User: How does a nanobody grip a site that mixes exposed strand backbone, greasy side chains and charges? The target is a DUF2007 domain-containing protein from unclassified Bacteroidota.

Target sequence: MEHNWTKVFTTTNPIEAEIILSMLHEHDIEAVEMNKRDSSYLAFGTVEVYCPAEKAITALHLINNNDLI

Starting nanobody: DVQLVESGGGLVNPGGSLRLSCAASGRTISEYAMGWFRQAPGKEREFVVAINSDGRTFDAVSLEGRFTISRDNAKNTVYLQINSLRPEDTAVYYCASGGDDDSVLPFYPENYDYWGQGTLVTVSS

Computed backbone of the complex, before any changes:
């Protein structure tokens, strides 16, 4: 892995994370989704979206100005 | 001298379950990030799951929650529970140990200082 990755979005709603991921991919921004959970299988965690640090400012701009959510 | 030894791999049927173990020596696993990665033939190494020292876990959404990490601090051992096994889960599974900083990105292999030699899981098709 040759990029420094940074978190650009966090949500408790997996549908929102998928929408953000699709938008970033449409703008040619590589991104991955990560579940962050407590140690209990019954606890719901958050979903975090990460992208390469060099794209983070652009990604945050797109996320902050989107009308999709 | 930190050593990680994976075990529990083998041949399994699709839909089955398997638990892998990673016995650690030379460091106390509860103080460090511990992770599982896998590498299928001809593919790059892929992040599977990790656990921070604070007990929180991280897993890739693309793996659909089928992989669960846990640890037994008294045995200094980390586990990987694999459920609903699929042929595409066939890979060598590696245990890794990283730093004690929970701000470290768990899916970067470069953040892990020590690696086991791996255990092979084969899922029949």
């Amino acid at each position: 892995m040759e990029h420094n990755w940074t978190k650009v979005f966090t949500t408790t709603n997996p549908i929102e994370a998928e929408i953000i991921l699709s938008m970033l991919h449409e703008h040619d921004i590589e991104a991955v989704e990560m579940n962050k959970r407590d140690s209990s299988y019954l606890a719901f965690g958050t979903v975090e979206v990460y992208c390469p640090a060099e794209k983070a400012i652009t990604a945050l701009h797109l996320i902050n100005n989107n009308d999709l959510i | 001298d930190v050593q990680l030894v994976e075990s529990g791999g083998g041949l399994v049927n699709p839909g089955g379950s398997l638990r892998l173990s990673c016995a650690a020596s030379g460091r106390t696993i509860s103080e460090y990030a511990m992770g599982w990665f896998r590498q299928a033939p001809g593919k790059e190494r892929e992040f599977v799951v990790a656990i921070n020292s604070d007990g929180r876990t991280f897993d890739a959404v693309s793996l659909e929650g089928r992989f669960t990490i846990s640890r037994d601090n008294a045995k200094n051992t980390v586990y990987l529970q694999i459920n609903s096994l699929r042929p595409e889960d066939t890979a060598v599974y590696y245990c890794a140990s990283g730093g004690d900083d929970d701000s470290v990105l768990p899916f970067y292999p470069e953040n892990y200082d020590y690696w086991g030699q791996g255990t092979l899981v084969t899922v029949s098709s």

Expert: It has to pair backbone groups and cover nonpolar surface without stranding charges. Here the binder's CDR2 lies along the target's E33 to D38 stretch, while CDR3 meets the target's W5 and Y50. Numbering is sequential along each chain. Every structure and outcome here is computed, not measured.

User: Binder F58, in CDR2, rests on the target's M34 and K36. Is F58M predicted to help or harm binding?

Expert: It helps, and this candidate becomes the parent sequence. Methionine keeps M34 but loses K36, so the contacts don't explain the gain.

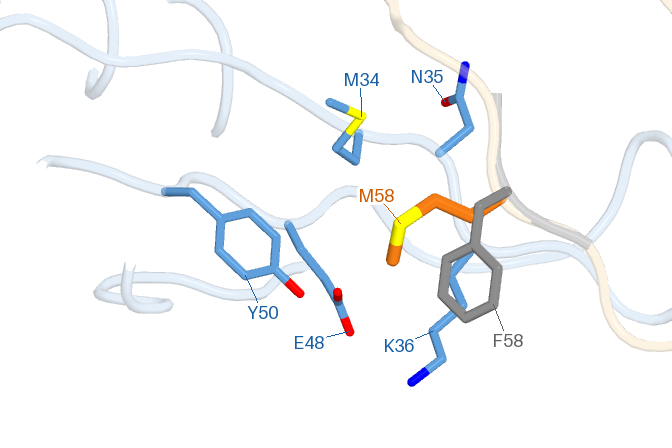
F58M near target M34 and K36, with the old side chain gray, the new one orange and target residues blue, as in all the close-ups. Dashes in these pictures mark polar contacts in a single prediction; the text follows the consensus of the predictions, so the two can differ.

User: Binder D59 hydrogen-bonds to target N35 and forms a salt bridge with R37. In CDR3, F107 touches target W5, M34 and Y50, while Y108 contacts H3, N4 and W5. True or false: D59N, F107P and Y108W together would favor predicted binding.

Expert: False; they would strongly disfavor it, and no reliable pose emerges. Losing a charge or an aromatic ring could matter, but the replacements can't be separated.

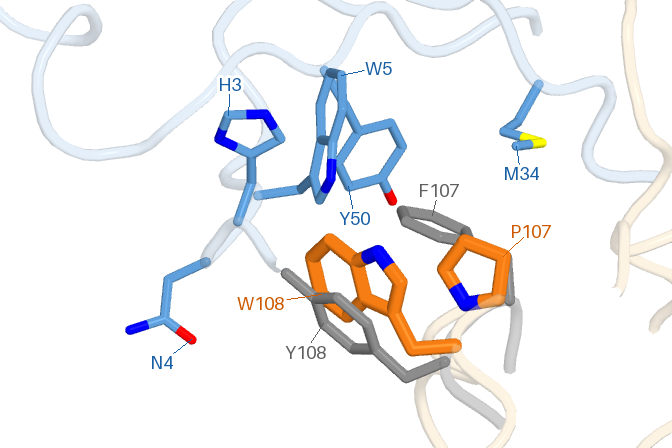
Y108W and F107P near target W5, M34 and Y50.

User: Binder R56, in CDR2, only grazes target K36 through S39. Does R56F do anything to modelled binding?

Expert: Not really, it's neutral, so the parent sequence stays. The ring lies against R37 and D38, apparently gaining little from such polar neighbors.

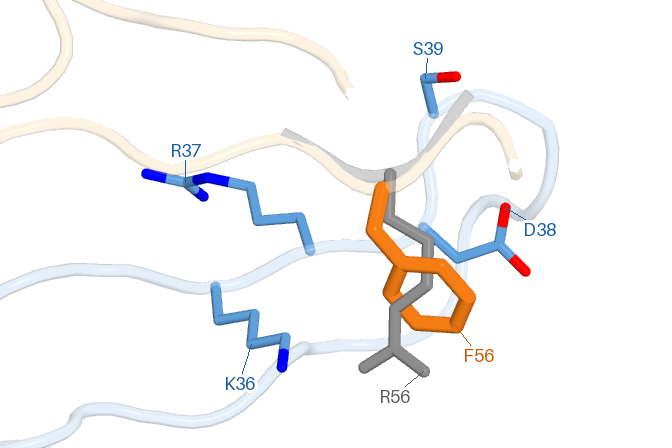
R56F beside target K36, R37, D38 and S39.

User: Is F107Y alone, at the binder's contact with target W5, M34 and Y50, a predicted improvement or a regression?

Expert: A large regression, with no dependable pose. Tyrosine adds only a hydroxyl, so this nonpolar patch probably lacks room or a hydrogen-bond partner for it.

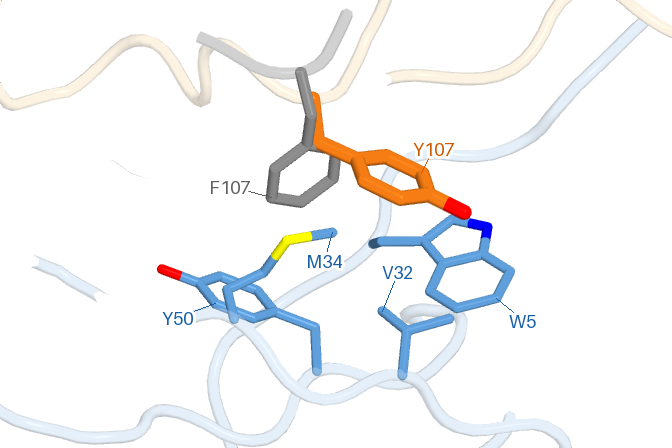
F107Y among target W5, V32, M34 and Y50.

User: Binder R56 skims target K36 through S39, M58 touches M34, and Y108 hydrogen-bonds to the backbone of H3 and W5. Do R56N, M58F and Y108P leave the target bound more firmly in the model?

Expert: Yes, more firmly, making this the parent sequence. N56 meets K36 and hydrogen-bonds to R37's backbone, F58 covers V32 and M34, F107 gains V32, and P108 just brushes W5. Broader nonpolar coverage may outweigh the lost hydrogen bonds, though no single replacement can claim the credit.

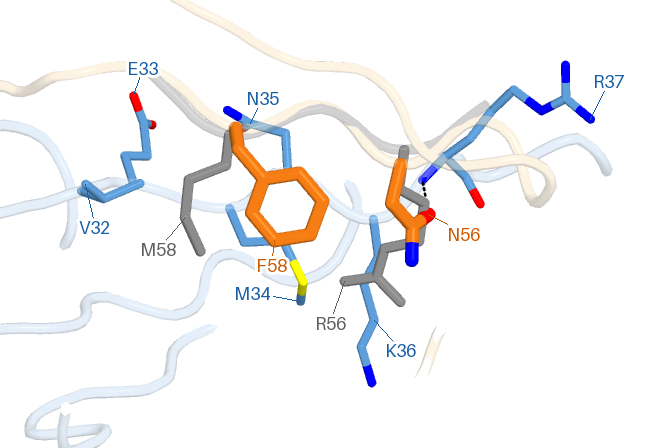
M58F and R56N along target V32 through R37.

User: Binder T57, in CDR2, now pairs its backbone with target N35. Does the T57L candidate lose predicted affinity?

Expert: No, it is preserved, and the parent sequence stands. L57 pairs with R37 and touches S39, which also hydrogen-bonds to binder G55. The pairing seems to slide along the strand, trading one arrangement for a comparable one.

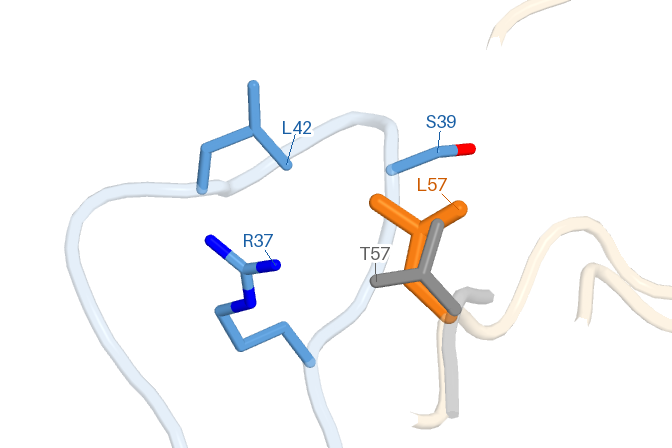
T57L near target R37, S39 and L42.

User: Binder D54, in CDR2, hardly reaches target R37. Does D54E help or harm in the predictions?

Expert: Neither, really, so it isn't kept. Glutamate finds no lasting contact, suggesting a peripheral position.

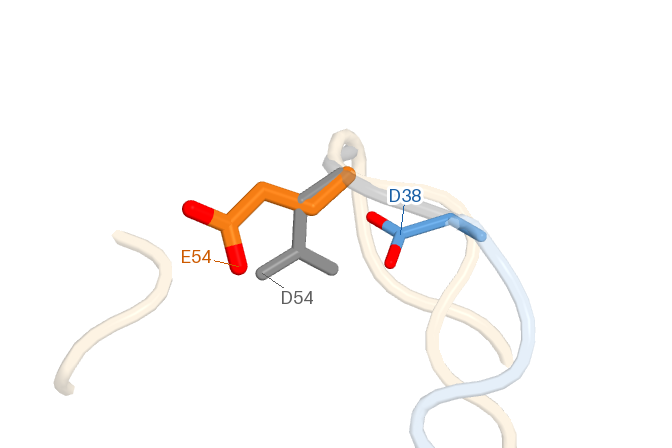
D54E with target D38.

User: Binder D54 grazes target R37, F58 covers V32 and M34, and F107 meets W5, V32 and Y50. True or false: D54Y, F58D and F107I would favor computed binding.

Expert: False; they would heavily disfavor it, leaving no trustworthy pose. Two rings disappear and a charge replaces a nonpolar contact, any of which might be costly.

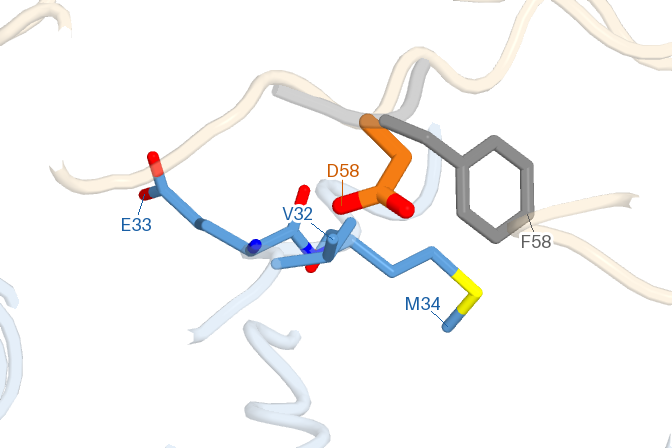
F58D beside target V32, E33 and M34.

User: Binder N56 contacts target K36 and R37, and F58 covers V32 and M34. D59 now pairs backbones with target E33, close to its like charge. Do N56K, F58P and D59E do anything to predicted binding?

Expert: Yes, they weaken it greatly, and the model settles on no convincing pose. Proline lacks a backbone NH and may distort the strand, while lysine could repel K36. The individual costs are unknown.

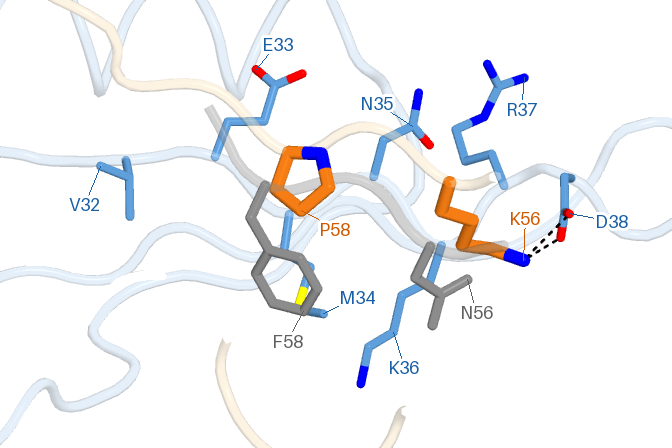
N56K and F58P along target V32 through D38.

User: Binder G55 brushes target R37, T57 pairs with N35, and F107 sits against W5, V32 and Y50. Is the G55P, T57V, F107N candidate a modelled improvement or a regression?

Expert: A severe regression, without a credible pose. Asparagine plausibly suits the nonpolar patch poorly, but proline could also strain CDR2.

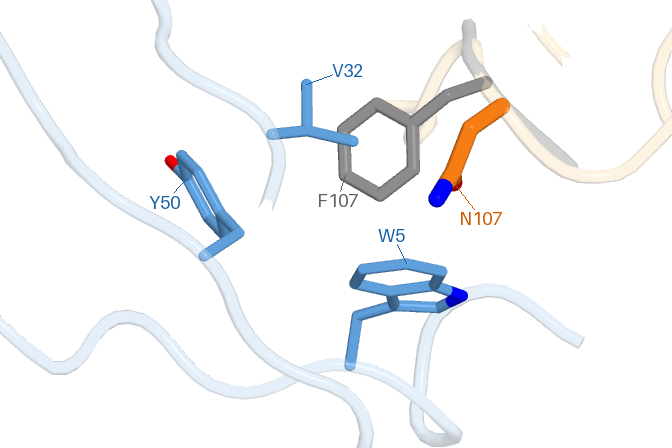
F107N near target W5, V32 and Y50.

User: With binder F107 touching target W5, V32 and Y50 in this parent sequence, does F107Y leave the target held more firmly in the predictions?

Expert: No, far less firmly, again with no reliable pose. The same result in two backgrounds strengthens the inference that the hydroxyl doesn't fit.

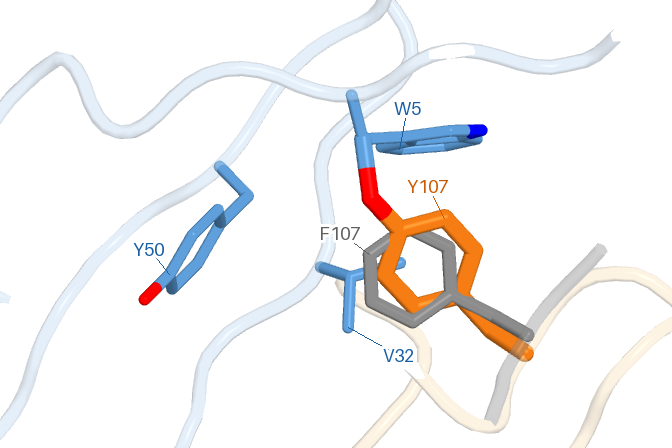
F107Y against target W5, V32 and Y50.

User: Binder T57 pairs with target N35, F58 covers V32 and M34, and P108 skims W5. Does combining T57L, F58L and P108I lose predicted affinity?

Expert: No, it holds level, and the parent sequence remains. L57 pairs with R37 and touches S39, G55 bonds to S39, L58 meets M34 and K36, and I108 leans on W5. Leucine seems an adequate nonpolar substitute at 58, but the added contacts bring no net gain.

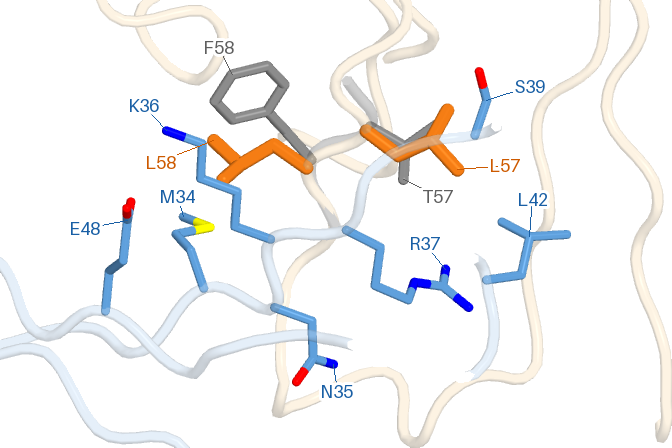
T57L and F58L near target M34, K36, R37 and S39.

User: Binder G55, in CDR2, makes only glancing contact with target R37. Is G55Y expected to help or harm binding?

Expert: Neither, so glycine stays. Tyrosine rests on R37, suggesting there is room for a ring but little reward.

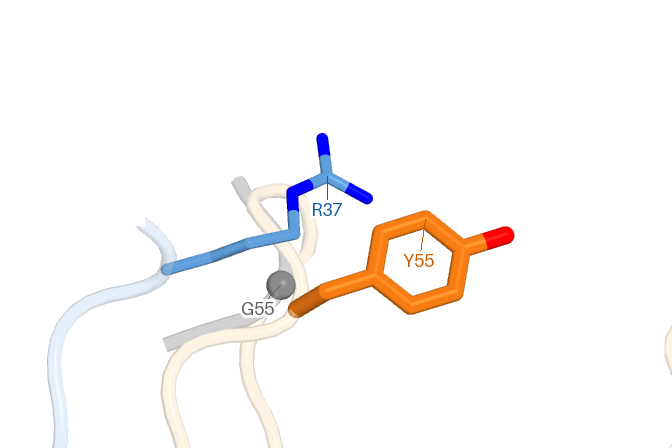
G55Y beside target R37.

User: Binder D54 grazes target R37, F58 covers V32 and M34, and E110, in CDR3, has no stable contact. True or false: D54Y, F58L and E110D would favor predicted binding.

Expert: False; it would be about the same, and none is carried forward. Y54 skims S39, L58 touches M34 and K36, and D110 stays clear. Tolerating D54Y here points to F58D or F107I as the likelier problem in the earlier combination.

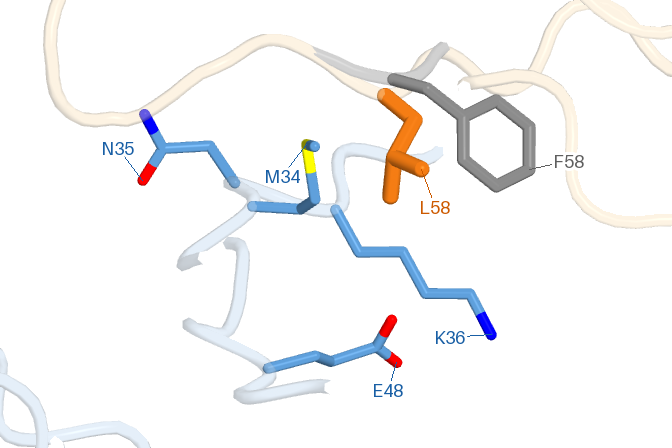
F58L near target M34, N35, K36 and E48.

User: Binder N56 meets target K36 and R37, D59 lies by E33, and F107 contacts W5, V32 and Y50. Do N56Y, D59R and F107D do anything to modelled binding?

Expert: Yes, they weaken it sharply, and the pose shifts. Y56 touches M34 and K36, and R59 forms salt bridges with E18 and E33. However, D107 makes no steady contact, and the binder's framework V61 stops packing against E33. The new charge pairs probably can't make up for the lost aromatic contact.

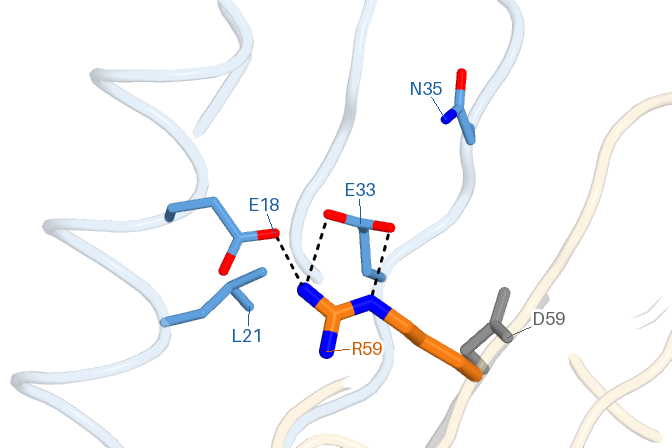
D59R with target E18, L21, E33 and N35.

User: Binder F58 covers target V32 and M34, D59 pairs with E33, and L105, in CDR3, touches Y50. Are F58S, D59E and L105P a predicted improvement or a regression?

Expert: A regression. S58 only brushes V32 through M34, E59 keeps both the pairing and the nearby like charge, and P105 loses contact. Binder P106, P108 and E110 pick up target M34, W5 and E2 respectively, which apparently doesn't offset the lost nonpolar packing.

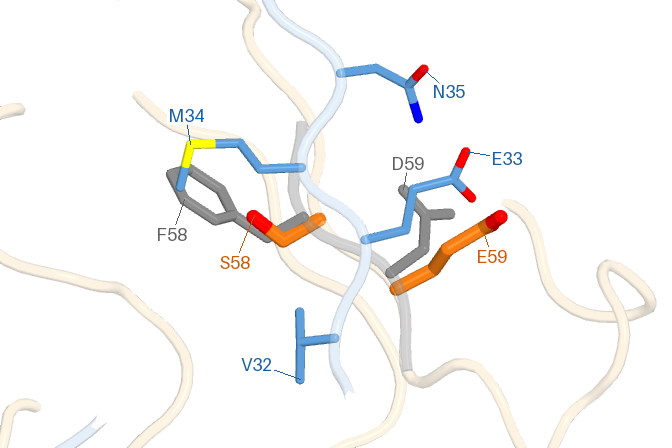
D59E and F58S along target V32 through N35.

User: Binder D54 grazes target R37, T57 pairs with N35, and L105 touches Y50. Do D54N, T57L and L105V leave the target bound more firmly in the model?

Expert: Yes, more firmly, and all are kept. N54 has no steady contact, L57 pairs with R37 and touches S39, G55 bonds to S39, and V105 reaches both W5 and Y50, though F58 loses M34. T57L alone is neutral, so the gain presumably needs another replacement, perhaps valine's wider contact.

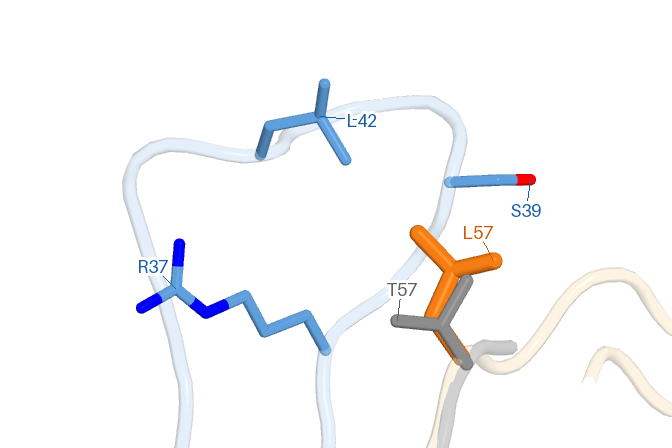
T57L beside target R37, S39 and L42.

User: Which design comes out best overall?

Expert: That last candidate, which differs from the start by D54N, R56N, T57L, L105V and Y108P. Its predicted binding is far better than the starting nanobody's, although the modelled interface is only moderately certain.

Final sequence: DVQLVESGGGLVNPGGSLRLSCAASGRTISEYAMGWFRQAPGKEREFVVAINSNGNLFDAVSLEGRFTISRDNAKNTVYLQINSLRPEDTAVYYCASGGDDDSVVPFPPENYDYWGQGTLVTVSS

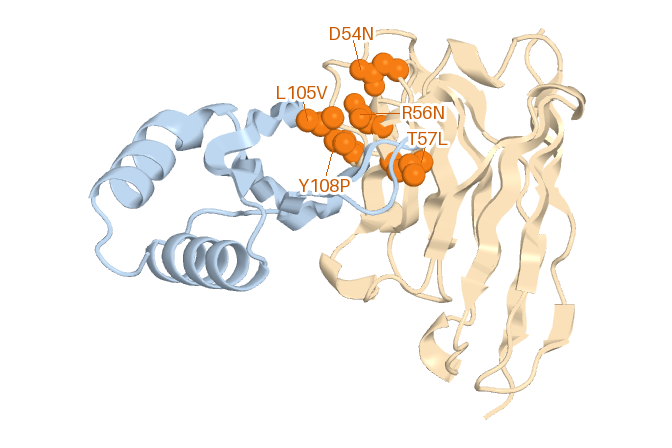
The final complex, with the target pale blue, the binder pale orange and side chains that differ from the start as orange spheres.

User: What does this target want from a binder?

Expert: The predictions favor backbone pairing beside a nonpolar patch. Binder G55, L57, D59 and V61 pair with target S39, R37, N35 and E33 respectively. Binder F107 covers the patch formed by W5, V32, M34 and Y50, with V105 on W5 and Y50 and framework F47 on M34.

They favor phenylalanine at 107: even tyrosine is strongly disfavored, and every other substitute appears in a much poorer candidate. Position 58 appears to suit a sizable nonpolar residue such as phenylalanine, methionine or leucine, and 105 an aliphatic one. Aspartate is the safest choice at 59, although it is never changed alone. Positions 54, 56 and 108 look more permissive.

The predictions argue against polar groups at 107 and, less certainly because these come in combinations, against small polar residues at 58, proline at 55, 58 or 105, and trading nonpolar coverage for salt bridges.